Mutating a nanobody against a TipAS domain protein

The surface covered by this nanobody is mostly helical, with many nonpolar and aromatic side chains and some polar ones. It belongs to the target, a TipAS antibiotic-recognition domain-containing protein from Rhodoplanes elegans. All structures and binding outcomes here come from computation, not measurement.

Target sequence: MFEAIRRHRLAHYAFLAARHVSDEATSGEMTAPDPSLHVLDLERAAVAAAWDMLAAPPASPGGLSALVDYAGEFVEKGYDWPTHWETRFYSVVMDAALSWQSRPED

Starting nanobody: QVQLQESGGGLVQPGGSLRLSCAASGSIENIFLMGWYRQPPGKQREWVATIFSNGVTLYADSVKGRFAISRDNAKNTVYLQMNDLKPEDTAVYYCNAFANLRSSWGQGTQVTVSS

Folding the sequences together gives this model.
Amino acid sequence: MFEAIRRHRLAHYAFLAARHVSDEATSGEMTAPDPSLHVLDLERAAVAAAWDMLAAPPASPGGLSALVDYAGEFVEKGYDWPTHWETRFYSVVMDAALSWQSRPED
Amino acid sequence: QVQLQESGGGLVQPGGSLRLSCAASGSIENIFLMGWYRQPPGKQREWVATIFSNGVTLYADSVKGRFAISRDNAKNTVYLQMNDLKPEDTAVYYCNAFANLRSSWGQGTQVTVSS
């Protein structure tokens, strides 16, 4: 889980940095299609990394806590998760918690 | 927005017990989980325990078997019962709530375990 969070953080930062450079490069220039394609590729990589965090359930309660903390941190900084990511996030977190919390054998 | 008020911190001897309380108010209807974190002196904040809206509980390995998290839904209050306290449990303890992809934090309450 911690590695998946690190990969997403890095991919998101790379996207933001490239978008910032692209926005500055378009002022006073007529040829910016290549920077736009690079920004789109980095955006896709960041989105893929966001889904990769949810693709493998957290291996430990500490990893689950880190995922929850990171999900909230991202929104608090003003960023948006991909469409429908939130619904999958709650499902993944709850399923992982239930799998470690021994279910009542009743 | 969720507001959190912690209480119950203090000085205790090794082997002693302490109960922390965290009262939640505001927009509490969509709380997914509540939990406790702690920040030992000179260290980063670390996760301690979590209770989910359905009553499932999770604990860090360092406190499992010694600490118990519980909830009183009538009072919107989460408790951390800390037993067999050790000097390494010395920290500022923070209450946390997670709702609508947002974390809310309390101010913290000091717990000191010293002979």

Residues are numbered sequentially along each chain, not by an antibody scheme. The binder meets the target with its three CDR loops and with framework residues Y37 and W47. Each variant is made from, and compared with, the running best, which is initially the starting nanobody.

1. The binder's F98, in CDR3, rests against target V68, G72, F89 and Y90. What does F98→Q do? It is predicted to bind far worse, and no reliable bound arrangement emerges. A polar amide is probably a poor substitute for a ring among these largely nonpolar neighbours.

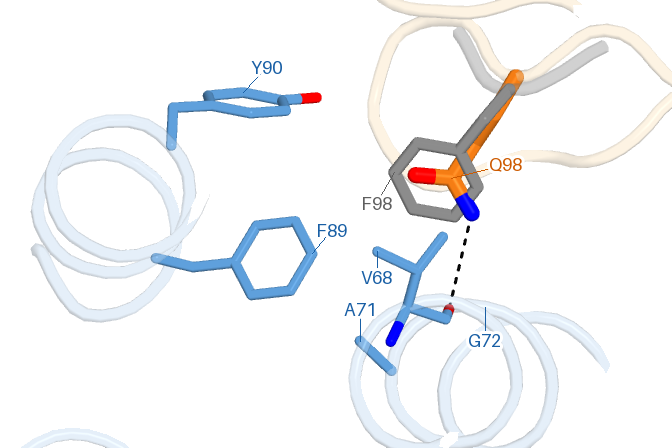
F98→Q beside target V68, A71, G72, F89 and Y90, with the old side chain gray, the new one orange and target residues blue. In every panel, a dashed line is a polar contact in that particular model; only those that persist from model to model count as bonds in the text.

2. How does F98→Y fare at the same site? This variant also ranks far worse, with its placement on the target uncertain. Tyrosine adds only a hydroxyl, which suggests that the site lacks either room or a hydrogen-bond partner for it.

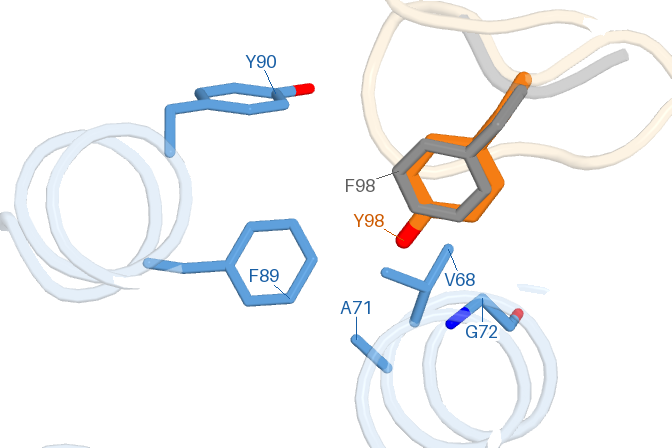
F98→Y with target V68, A71, G72, F89 and Y90.

3. What about F98→W, a larger ring system against the same target residues? It is expected to be a weaker binder, though the drop is smaller than with glutamine or tyrosine. The complex again cannot be modelled reliably. Tryptophan may keep some nonpolar character while fitting the space poorly.

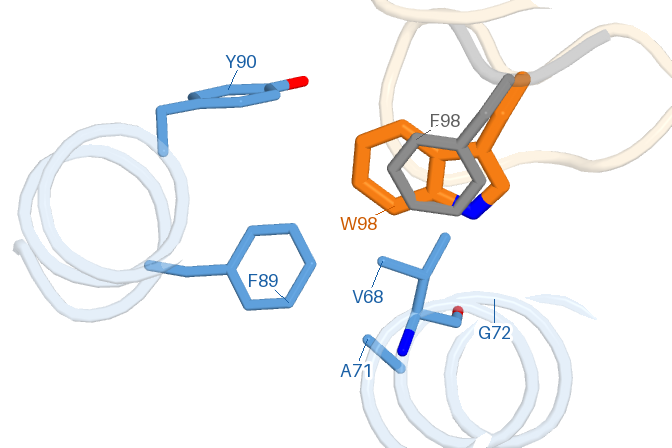
F98→W with target V68, A71, G72, F89 and Y90.

4. In CDR2, the binder's L58 touches target P61, L64, A97 and W100. What follows from L58→Y? The mutation is predicted to diminish binding. Tyrosine keeps the other contacts but loses A97, perhaps because a flat ring follows this surface less well than branched leucine.

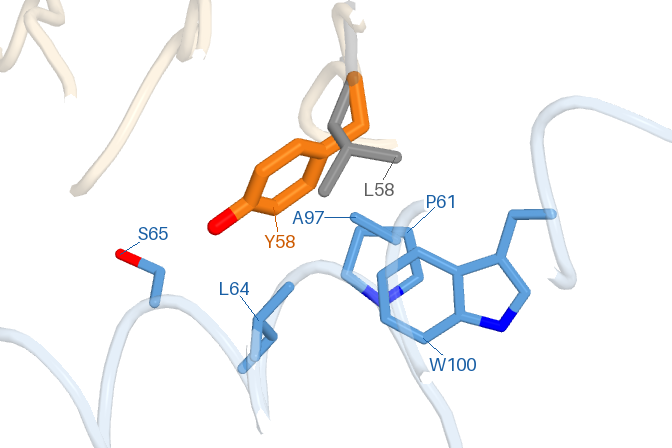
L58→Y near target P61, L64, S65, A97 and W100.

5. The binder's L101, in CDR3, lies against target V75, E86 and F89, and its backbone hydrogen-bonds to Y90. How does L101→M compare? It is predicted to bind better and becomes the running best. Methionine keeps those interactions and adds packing against target A71 and Y90. Its longer, flexible chain probably reaches further into the site.

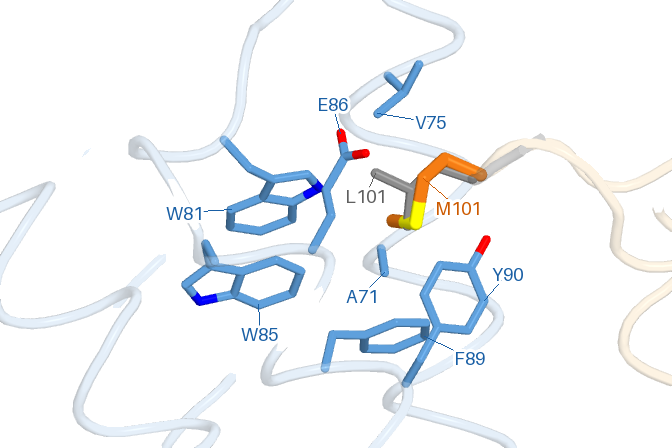
L101→M among target A71, V75, W81, W85, E86, F89 and Y90.

6. The binder's M101 now contacts target A71, V75, E86, F89 and Y90. What is the effect of M101→N? It is predicted to be highly damaging, leaving no dependable model of the complex. Short, polar asparagine presumably cannot replace the nonpolar packing, even though its backbone could in principle make the same hydrogen bond.

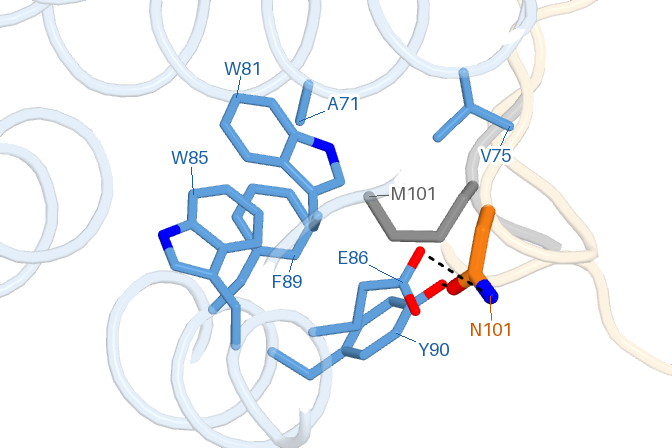
M101→N among target A71, V75, W81, W85, E86, F89 and Y90.

7. With M101 in place, the binder's F98 still meets target V68, G72, F89 and Y90. How does F98→Y do in this setting? Once more it ranks far worse, and its bound position is unresolved. The apparent intolerance of a hydroxyl holds with either leucine or methionine at binder position 101.

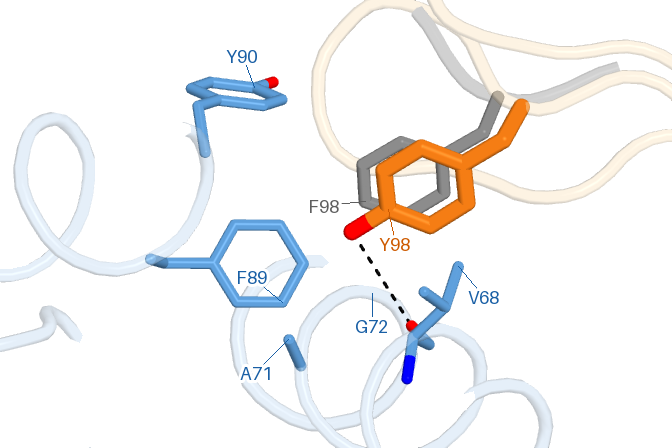
F98→Y shown against target V68, A71, G72, F89 and Y90.

8. The binder's F32, in CDR1, covers target Y90, V93 and M94. What happens with F32→L? The variant is expected to be a weaker binder. Leucine keeps those neighbours and adds target F89, but elsewhere binder Y37 loses its hydrogen bond to target S65, binder L58 leaves target A97, and binder F98 leaves target Y90. The ring may therefore help seat the whole nanobody.

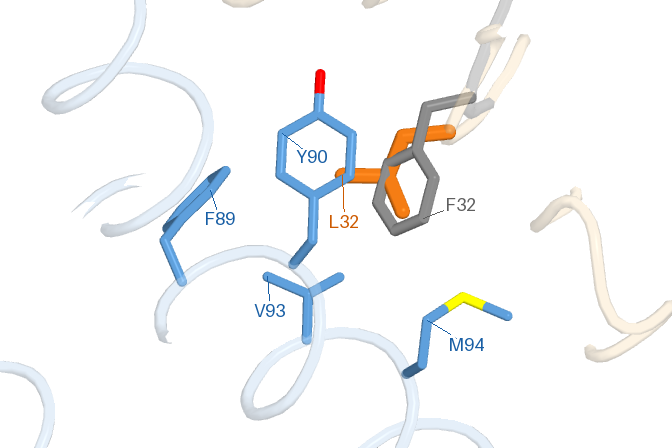
F32→L beside target F89, Y90, V93 and M94.

9. The binder's L33, in CDR1, touches target V68. In CDR2, F52 sits on target V93, M94 and A97, and N54 on M94. How does L33→F + F52→L + N54→I fare? The combination is predicted to bind far worse and yields no trustworthy bound structure. Crowding at position 33 or the missing ring at 52 could contribute, but no single mutation can be blamed.

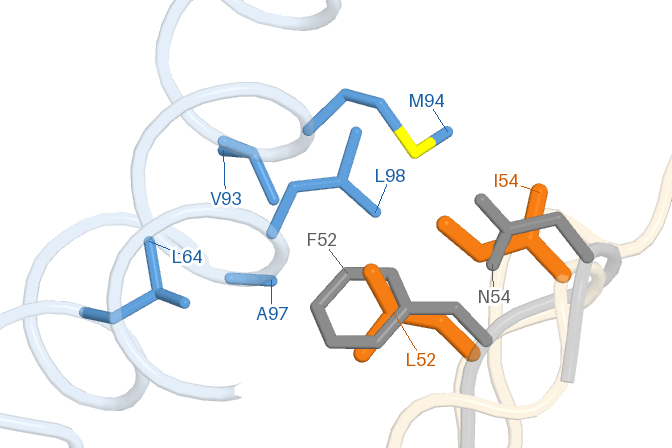
F52→L and N54→I with target L64, V93, M94, A97 and L98.

10. The binder's R102, in CDR3, leans on target V75. What does R102→N bring? It ranks worse. Asparagine makes no lasting contact with the target, probably because it lacks the long hydrocarbon stretch that lets arginine pack against valine.

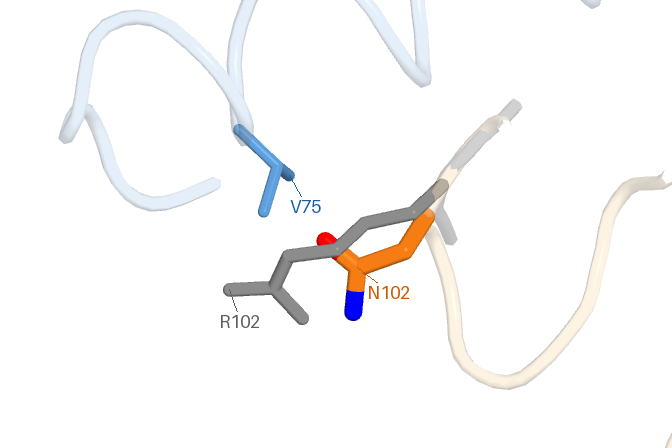
R102→N next to target V75.

11. Binder F52 meets target V93, M94 and A97, while binder F98 and M101 occupy adjoining sites that share target F89 and Y90. What comes of F52→Y + F98→V + M101→I? Together they are predicted to diminish binding. Y52 and I101 keep their predecessors' contacts, whereas V98 only grazes target V68. That lost packing is a plausible cause, though this variant does not isolate it.

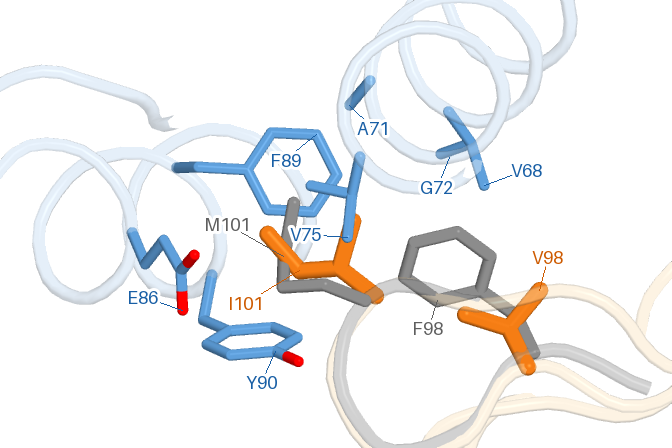
M101→I and F98→V with target V68, A71, G72, V75, E86, F89 and Y90.

12. How does F98→L alone compare with the binder's ring against target V68, G72, F89 and Y90? It is predicted to bind worse. Leucine reaches only F89. Taken with the earlier substitutions, this suggests that the site needs phenylalanine's size and shape as well as its nonpolar character.

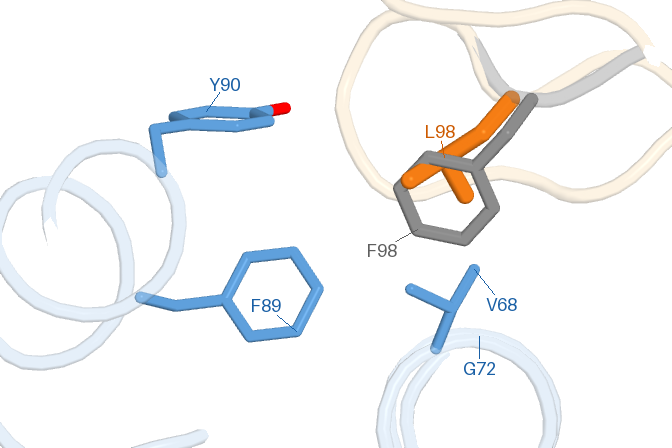
F98→L with target V68, G72, F89 and Y90.

13. The binder's N100, in CDR3, just brushes target Y90. What does N100→P do? The mutation is predicted to be severely damaging, and the binder cannot be placed with confidence. So slight a contact does not explain the loss. Proline restricts the backbone and may distort the loop that carries F98 and M101.

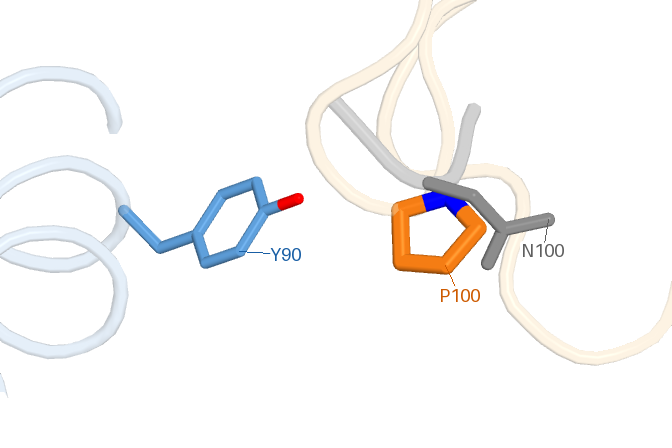
N100→P near target Y90.

14. The binder's S103, also in CDR3, has no stable contact with the target. What is the result of S103→R? It is predicted to boost binding and becomes the running best. Arginine lies against target D69, E73 and E76, forming salt bridges with D69 and E76, and there is also a backbone hydrogen bond to E76. A long, positive side chain seems to suit this acidic patch, although binder L58 loses touch with target A97.

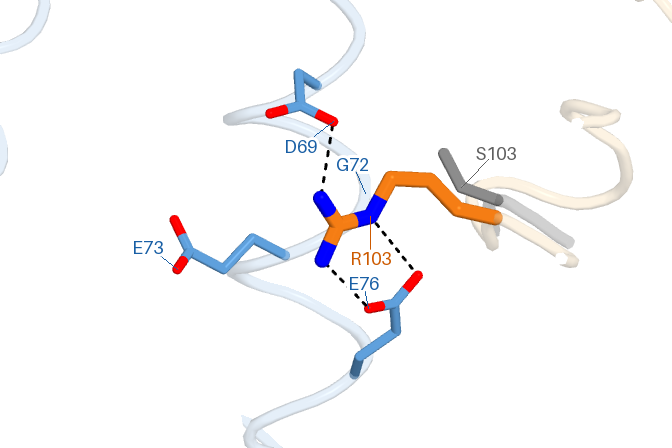
S103→R with target D69, G72, E73 and E76.

15. In the binder's CDR2, S53 makes no steady contact and V56 touches target A97 and Q101. In CDR3, N100 skims target Y90. How does S53→F + V56→I + N100→D fare? The set is predicted to be advantageous and is carried forward as the running best. F53 reaches target M94, I56 exchanges target A97 for L98 while keeping Q101, and D100 still only skims Y90. Binder L58 also picks up contact with target L64. Added nonpolar packing may explain the gain, but the credit cannot be divided among the mutations.

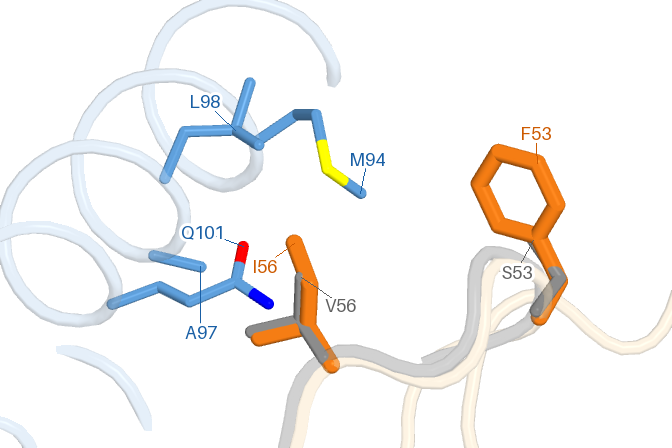
V56→I and S53→F beside target M94, A97, L98 and Q101.

16. The binder's I56 contacts target L98 and Q101. What does I56→M change? It is predicted to be tolerated, ranking about the same, so the running best keeps isoleucine. Methionine adds target M94 and A97, and binder T57 gains a backbone hydrogen bond to target Q101. The extra contacts bring no clear predicted benefit, for reasons the structure does not reveal.

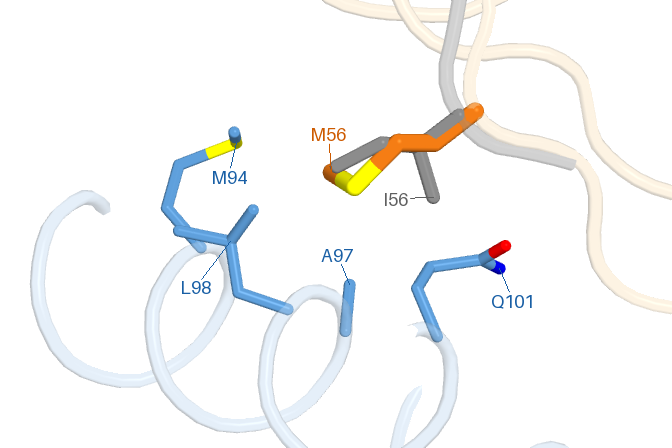
I56→M beside target M94, A97, L98 and Q101.

The best design overall carries S53→F + V56→I + N100→D + L101→M + S103→R. It ranks far better than the starting nanobody, and its interface is modelled with confidence.

Final nanobody: QVQLQESGGGLVQPGGSLRLSCAASGSIENIFLMGWYRQPPGKQREWVATIFFNGITLYADSVKGRFAISRDNAKNTVYLQMNDLKPEDTAVYYCNAFADMRRSWGQGTQVTVSS

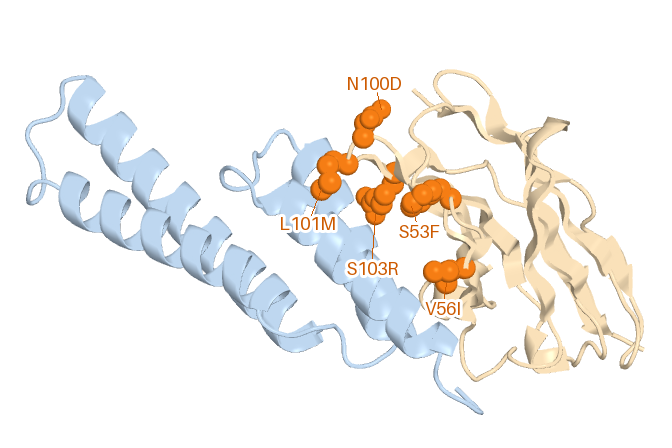
The final complex, with the target pale blue, the binder pale orange and side chains that differ from the start as orange spheres.

For this target, the predictions favor a nonpolar core supplied by CDR3. Binder position 98 calls for phenylalanine against target V68, G72, F89 and Y90, and position 101 for a long nonpolar side chain, with methionine the best tried. Beside them, arginine is favored both at 102, against target V75, and at 103, where it pairs with target D69 and E76.

Along the target helix bearing V93, M94, A97 and L98, the favored design places binder F32, F52, F53 and I56, although F53 and I56 were introduced only as part of a group. Methionine does about as well at 56. Binder L58 and W47 cover the region around target P61, and binder Y37 hydrogen-bonds to target S65.

The predictions argue against polar, bulkier or smaller replacements at binder position 98, asparagine at 101 or 102, proline at 100, leucine at 32 and tyrosine at 58.